The target was a bacterial DUF1653 domain-containing protein.

Target sequence: MPLQRGIYRHYKGQLYQVFSVAQHSETQEAHVVYQCLYGDYSMWIRPLEMFMEQVTLEDGTVCPRFALVQSLA

Starting minibinder sequence: NNVEDAAVARALRTAITIARRIIYLIEQGALNREVIEQLKQNIKERLENEKVPESLKRLKRELLRLLEEIERAGKYIEDSQ

The predicted pose of the binder on its target:
Amino acid sequence: MPLQRGIYRHYKGQLYQVFSVAQHSETQEAHVVYQCLYGDYSMWIRPLEMFMEQVTLEDGTVCPRFALVQSLA
Amino acid sequence: NNVEDAAVARALRTAITIARRIIYLIEQGALNREVIEQLKQNIKERLENEKVPESLKRLKRELLRLLEEIERAGKYIEDSQ
């Protein structure tokens, strides 16, 4: 499924905005382009598969590392 | 020092840009209340957690003004429900 653009919540609680998925020009690996909506508001990239990974919490709960909370076109 | 001041300036200018984006998104009806409240809190924490050099206080004042505008815009959404 293609990644929806919008505001995501990291499993630790903070918000990020996803702007796009871009391909690395040399490797063609897809990367998510996103921004912290807190702190220093820095811009980041992360491989798409790693962005979409699930994490296992200390209590055994499995949840997405980043969950969509507000879709934006 | 100049390195820390440059980092503070970059963070404040970026926060200002994001605050303007938030206002636009609120006016378009694109953000829910929970997201608006967390975004407001994040701006408040940015403002509270950093000593701002005198030379950068204009940026802090602009961010405070934009935070007030976000609060006003969010209240209109509540009142129109």

All structures and binding outcomes described here were computed rather than measured.

The first round tested L39→I in binder helix 2, where the leucine lay against target L15 and L37. Predicted affinity fell below that of the starting design, which remained the current lead. The isoleucine only grazed L15, and binder R46 lost its packing against target Y41. Branching closer to the backbone probably left the side chain poorly shaped to reach both leucines.

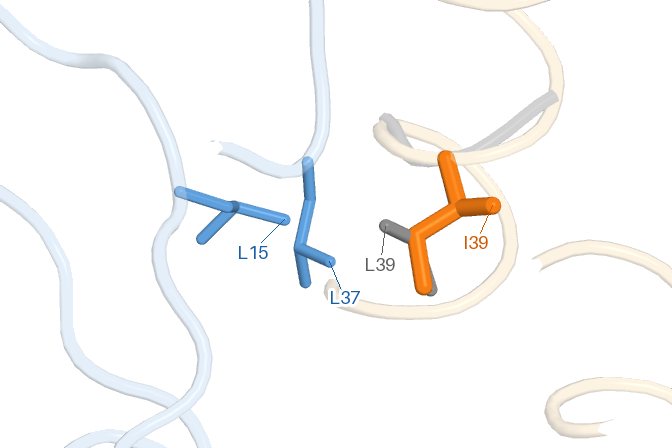
L39→I beside target L15 and L37, with the old side chain in gray, the new one in orange and target residues in blue. Each close-up shows one of several predicted models, with close polar atoms joined by dashes; some don't hold up in repeat predictions, and the text doesn't count them.

Round 2 combined I18→M, N32→H and Q38→L. In helix 1, I18 contacted target Q35, L37 and Y41; loop residue N32 hydrogen-bonded to target Q70; and Q38 in helix 2 bonded to target R9 and the G13 backbone while touching L15. Against the current lead, the variant was predicted to be a far poorer binder. M18 retained only Y41, H32 still touched Q70 but bonded only through its backbone, and L38 retained only L15. Binder E34 also lost its salt bridge to target R9. Missing polar interactions may explain the drop, although no mutation was isolated.

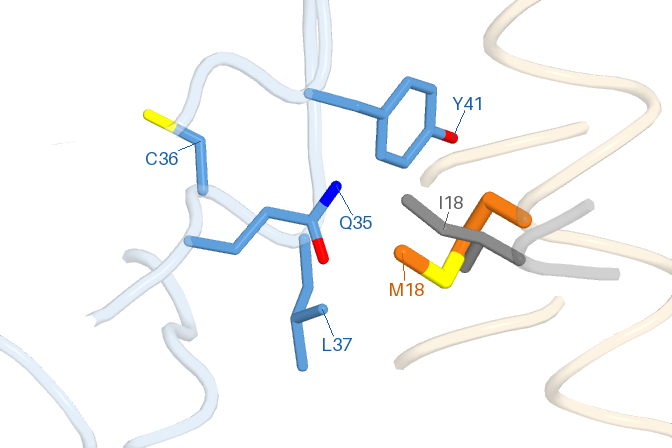
I18→M with target Q35, C36, L37 and Y41.

Round 3 made N42→L in helix 2, replacing an asparagine that hydrogen-bonded to target Q14 and the L37 backbone and rested against Y38. The predicted result was a large impairment. The leucine touched only target L15, and the binder's E34 salt bridge disappeared. Although similar in size, leucine lacks the amide that probably anchored this part of the helix.

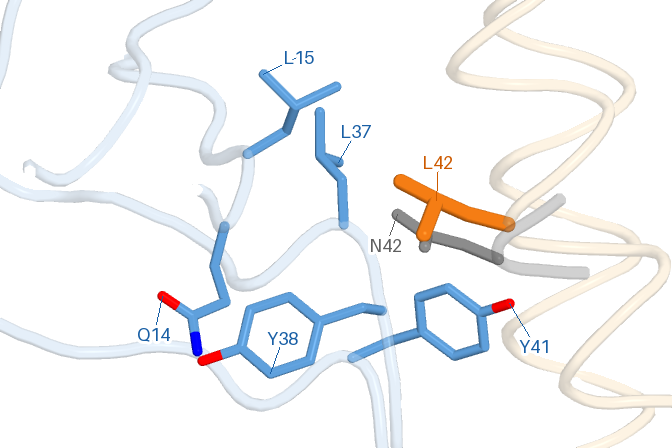
N42→L with target Q14, L15, L37, Y38 and Y41.

Round 4 introduced V35→L in helix 2, where valine only brushed target I7, L15 and V69. Computed affinity rose above that of the current lead, and the mutation was carried forward. The longer leucine settled against L15 and V69, probably filling this hydrophobic strand surface better. Elsewhere, the backbone of binder I43 gained a hydrogen bond to target Y41, while helix 1 lost some packing.

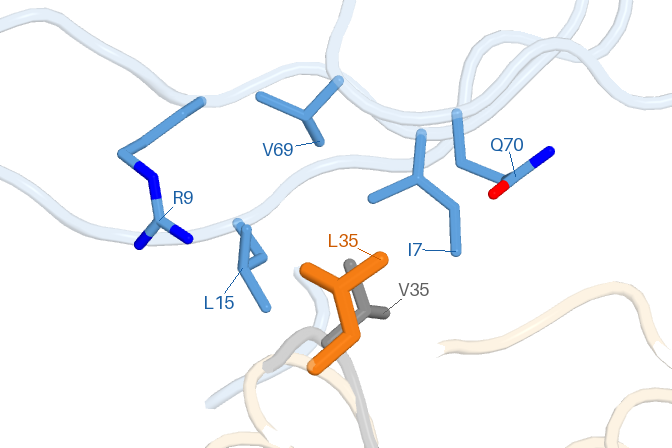
V35→L with target I7, R9, L15, V69 and Q70.

Round 5 tested E69→R at a helix 3 position with no consistent target contact. The mutation was predicted to leave binding about unchanged and was not kept. Arginine found no stable partner either, suggesting that the charge reversal lay too far from the interface to matter.

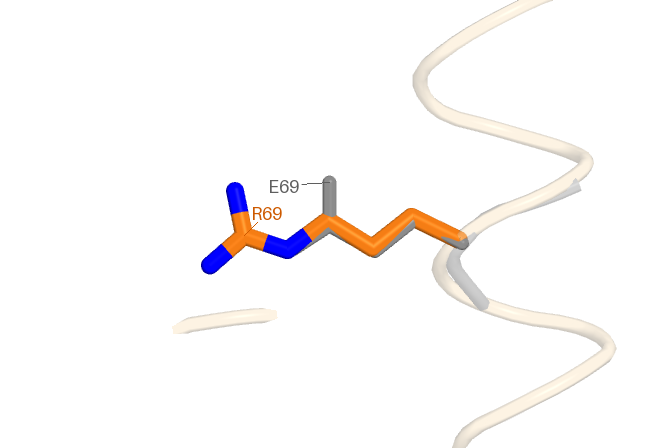
E69→R, with no target residue near enough to be drawn.

Round 6 made L25→F in helix 1, where leucine contacted target L72. The modelled effect was roughly neutral, and the current lead stayed. Phenylalanine touched both Q17 and L72 of the target, and the backbone of binder A30 gained a hydrogen bond to target Q70. The site apparently had room for a ring, but the added contacts brought no evident benefit.

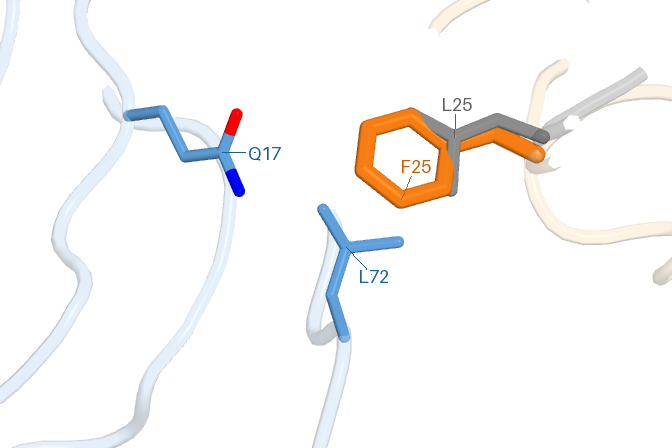
L25→F with target Q17 and L72.

Round 7 combined L31→Y, E34→L and L35→Q. Loop residue L31 grazed target I7, while in helix 2, E34 paired with target R9 and L35 lay against target L15 and V69. Predicted affinity stood far below that of the current lead. The variant could not be placed reliably on the target, so its contacts were unknown. Removing a salt bridge while making a hydrophobic contact polar was a plausible cause.

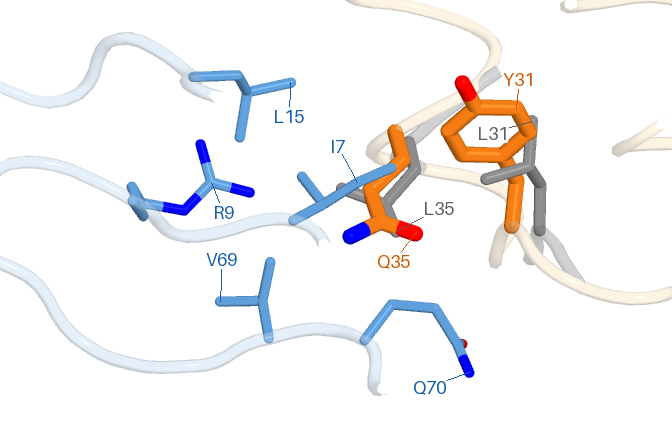
L35→Q and L31→Y, with the variant laid onto the earlier design's pose beside target I7, R9, L15, V69 and Q70.

Round 8 introduced R46→W in helix 2. The arginine hydrogen-bonded to the backbone of target G39 and lay along G39 and Y41. The mutation was predicted to give a much poorer binder than the current lead. Tryptophan kept only the packing against G39, probably because its rigid ring could not reproduce arginine's flexible reach and hydrogen bonding at this target loop.

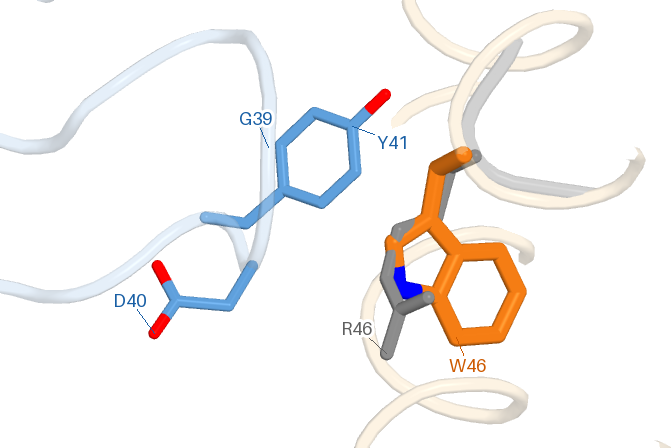
R46→W with target G39, D40 and Y41.

Round 9 tested A30→S in the binder loop, where alanine lightly touched target Q70 and L72. The predicted effect was negligible, and alanine was retained. Serine made the same marginal contacts, its hydroxyl apparently finding no useful partner.

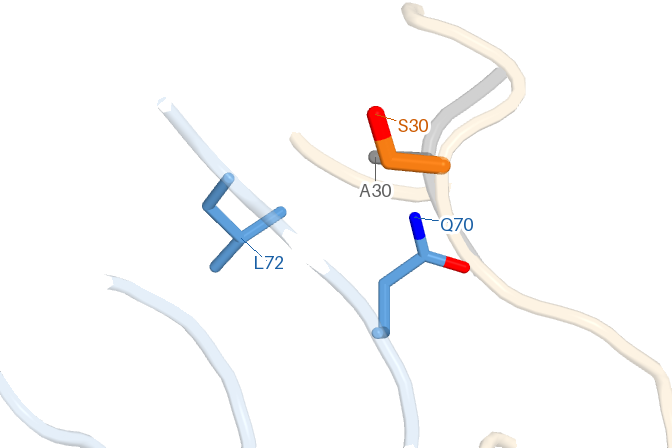
A30→S with target Q70 and L72.

Round 10 made A30→P at the same lightly engaged position. Modelled affinity dropped below that of the current lead. Proline grazed only target Q70, although binder L31 and L35 gained packing against target Q70 and I7, respectively. These contacts did not readily explain the decline; proline's restricted backbone may have distorted the loop.

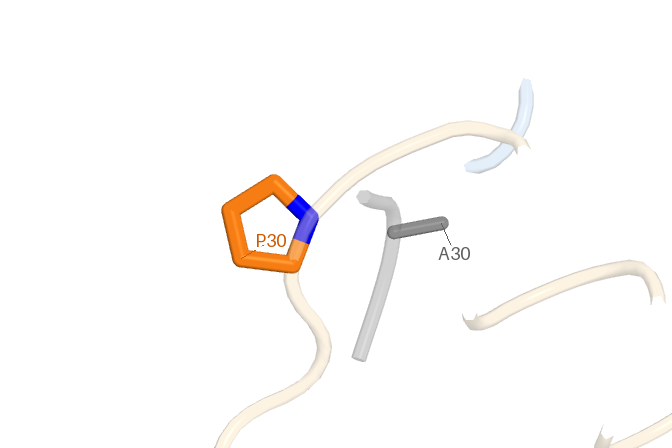
A30→P, with the old binder laid onto the new pose and no target residue near enough to be drawn.

Round 11 combined I18→V, A30→K and R58→A. By then I18 rested only on target Y41, A30 skimmed target Q70 and L72, and R58 in helix 3 had no stable target partner. The variant was predicted to be a better binder and became the current lead. V18 kept the Y41 contact, K30 lay against L72, and A58 remained uninvolved. Binder A11 and A15 regained packing against target D40 and Y41, respectively, while hydrogen bonds from binder Q38 to target Q14 and binder I43 to target Y41 were lost. The smaller valine may have let helix 1 sit closer, or lysine's long side chain may have helped, but their contributions were not separated.

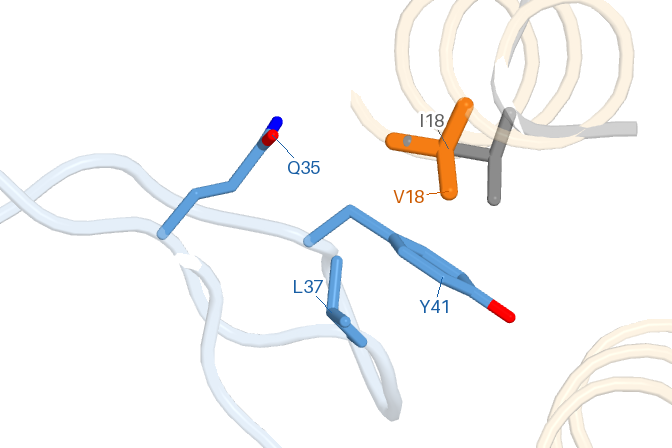
I18→V with target Q35, L37 and Y41.

Round 12 tested K30→Y, replacing the loop lysine that contacted target L72. The computed outcome was essentially a tie, so lysine stayed. Tyrosine also lay against L72, suggesting that this contact needed no positive charge.

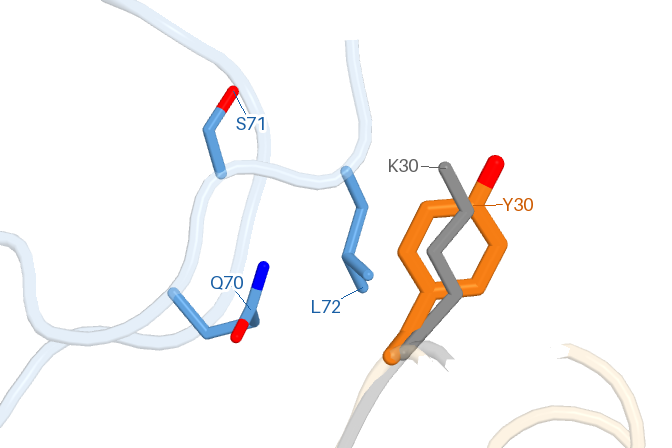
K30→Y with target Q70, S71 and L72.

Round 13 combined A11→D and L25→W in helix 1 with E34→D in helix 2. The original residues touched target D40, L72 and R9, respectively. Expected affinity stood about level with that of the current lead, which was retained. Tryptophan spread across target I7, Q17, L37 and L72, but D11 barely met the like-charged D40, and the shorter D34 lost the salt bridge. Gains and losses may have cancelled, or each may have mattered little.

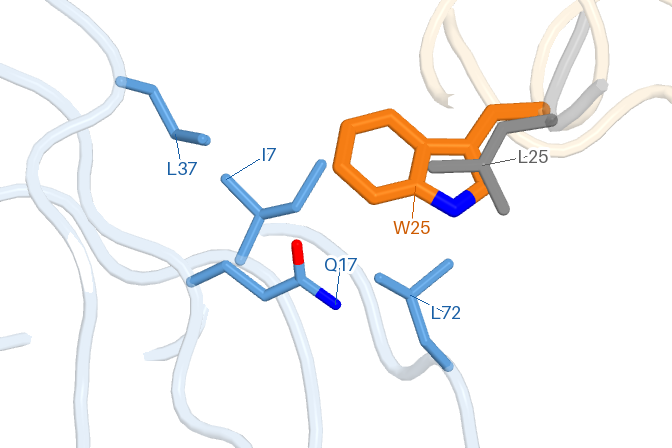
L25→W with target I7, Q17, L37 and L72.

Round 14 made K30→Q, again replacing the lysine beside target L72. Against the current lead, binding was predicted to be about the same, and the mutation was not adopted. Glutamine preserved the L72 contact, consistent with several longer side chains serving equally well there.

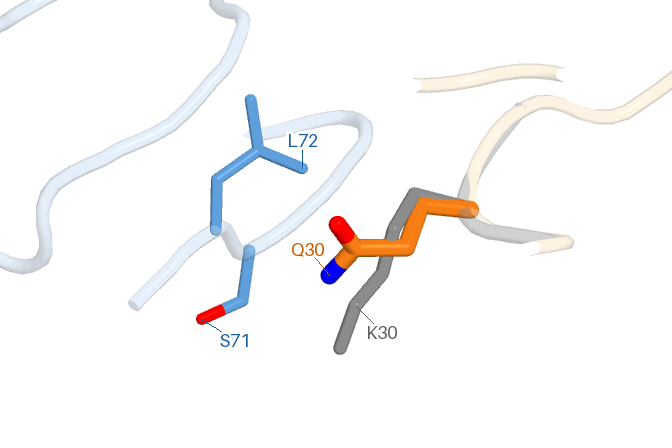
K30→Q with target S71 and L72.

Round 15 combined L25→Q, E34→T and L35→Q. Binder L25 contacted target L72, E34 paired with target R9, and L35 covered target L15 and V69. A severe impairment was predicted. Binder Q25 still touched L72, T34 had no lasting contact, and binder Q35 exchanged hydrophobic packing for a hydrogen bond to the V69 backbone. Because losing the salt bridge had been tolerated in round 13, L35→Q was a likely contributor, although it was never tested alone.

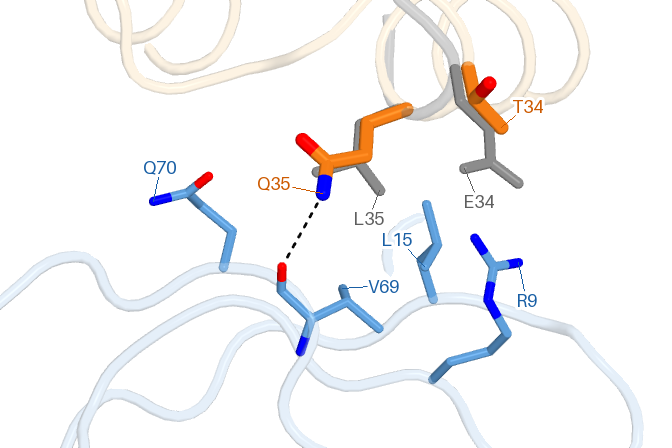
L35→Q and E34→T with target R9, L15, V69 and Q70.

Round 16 introduced A15→V in helix 1, where alanine sat against target Y41. Predicted affinity remained about level with that of the current lead, and alanine was kept. Valine maintained the contact, and the backbones of binder N42 and I43 gained hydrogen bonds to Y41. Binder A11 and T14 lost their packing, however, so the extra bulk seemed merely to redistribute contacts.

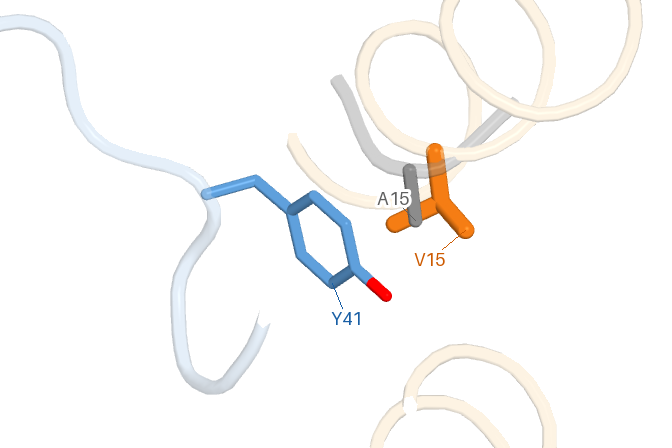
A15→V with target Y41.

The best design overall came from round 11. It carried I18→V, A30→K, V35→L and R58→A, had a confidently modelled interface, and was predicted to bind better than the starting design.

Final sequence: NNVEDAAVARALRTAITVARRIIYLIEQGKLNRELIEQLKQNIKERLENEKVPESLKALKRELLRLLEEIERAGKYIEDSQ

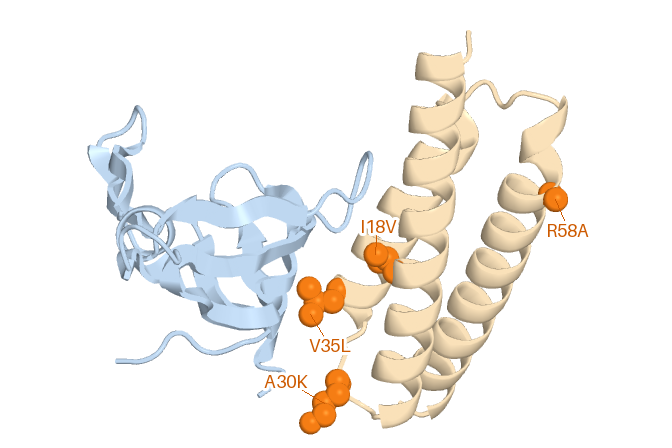
The final complex, with the target in pale blue, the binder in pale orange and side chains that differ from the start as orange spheres.

Overall, the predictions favored a binder whose helix 2 covered target L15, L37 and V69 with leucines at positions 35 and 39, in preference to valine and isoleucine, respectively. Beside this patch they favored hydrogen-bonding side chains: N42 for target Q14 and the L37 backbone, and R46 for the target G39 backbone. Binder Q38 and E34 engaged target R9, but were varied only in combinations, and the salt bridge did not appear indispensable.

In helix 1, the favored design placed compact T14, A15 and V18 against target Y41, while R21, never varied, bonded to target Q17 and Q35. Near target L72, binder position 25 tolerated aromatic rings, and position 30 accepted lysine, glutamine or tyrosine. The predictions argued against proline at binder position 30, hydrophobic replacements for N42 or R46 and, less certainly, a polar side chain at position 35.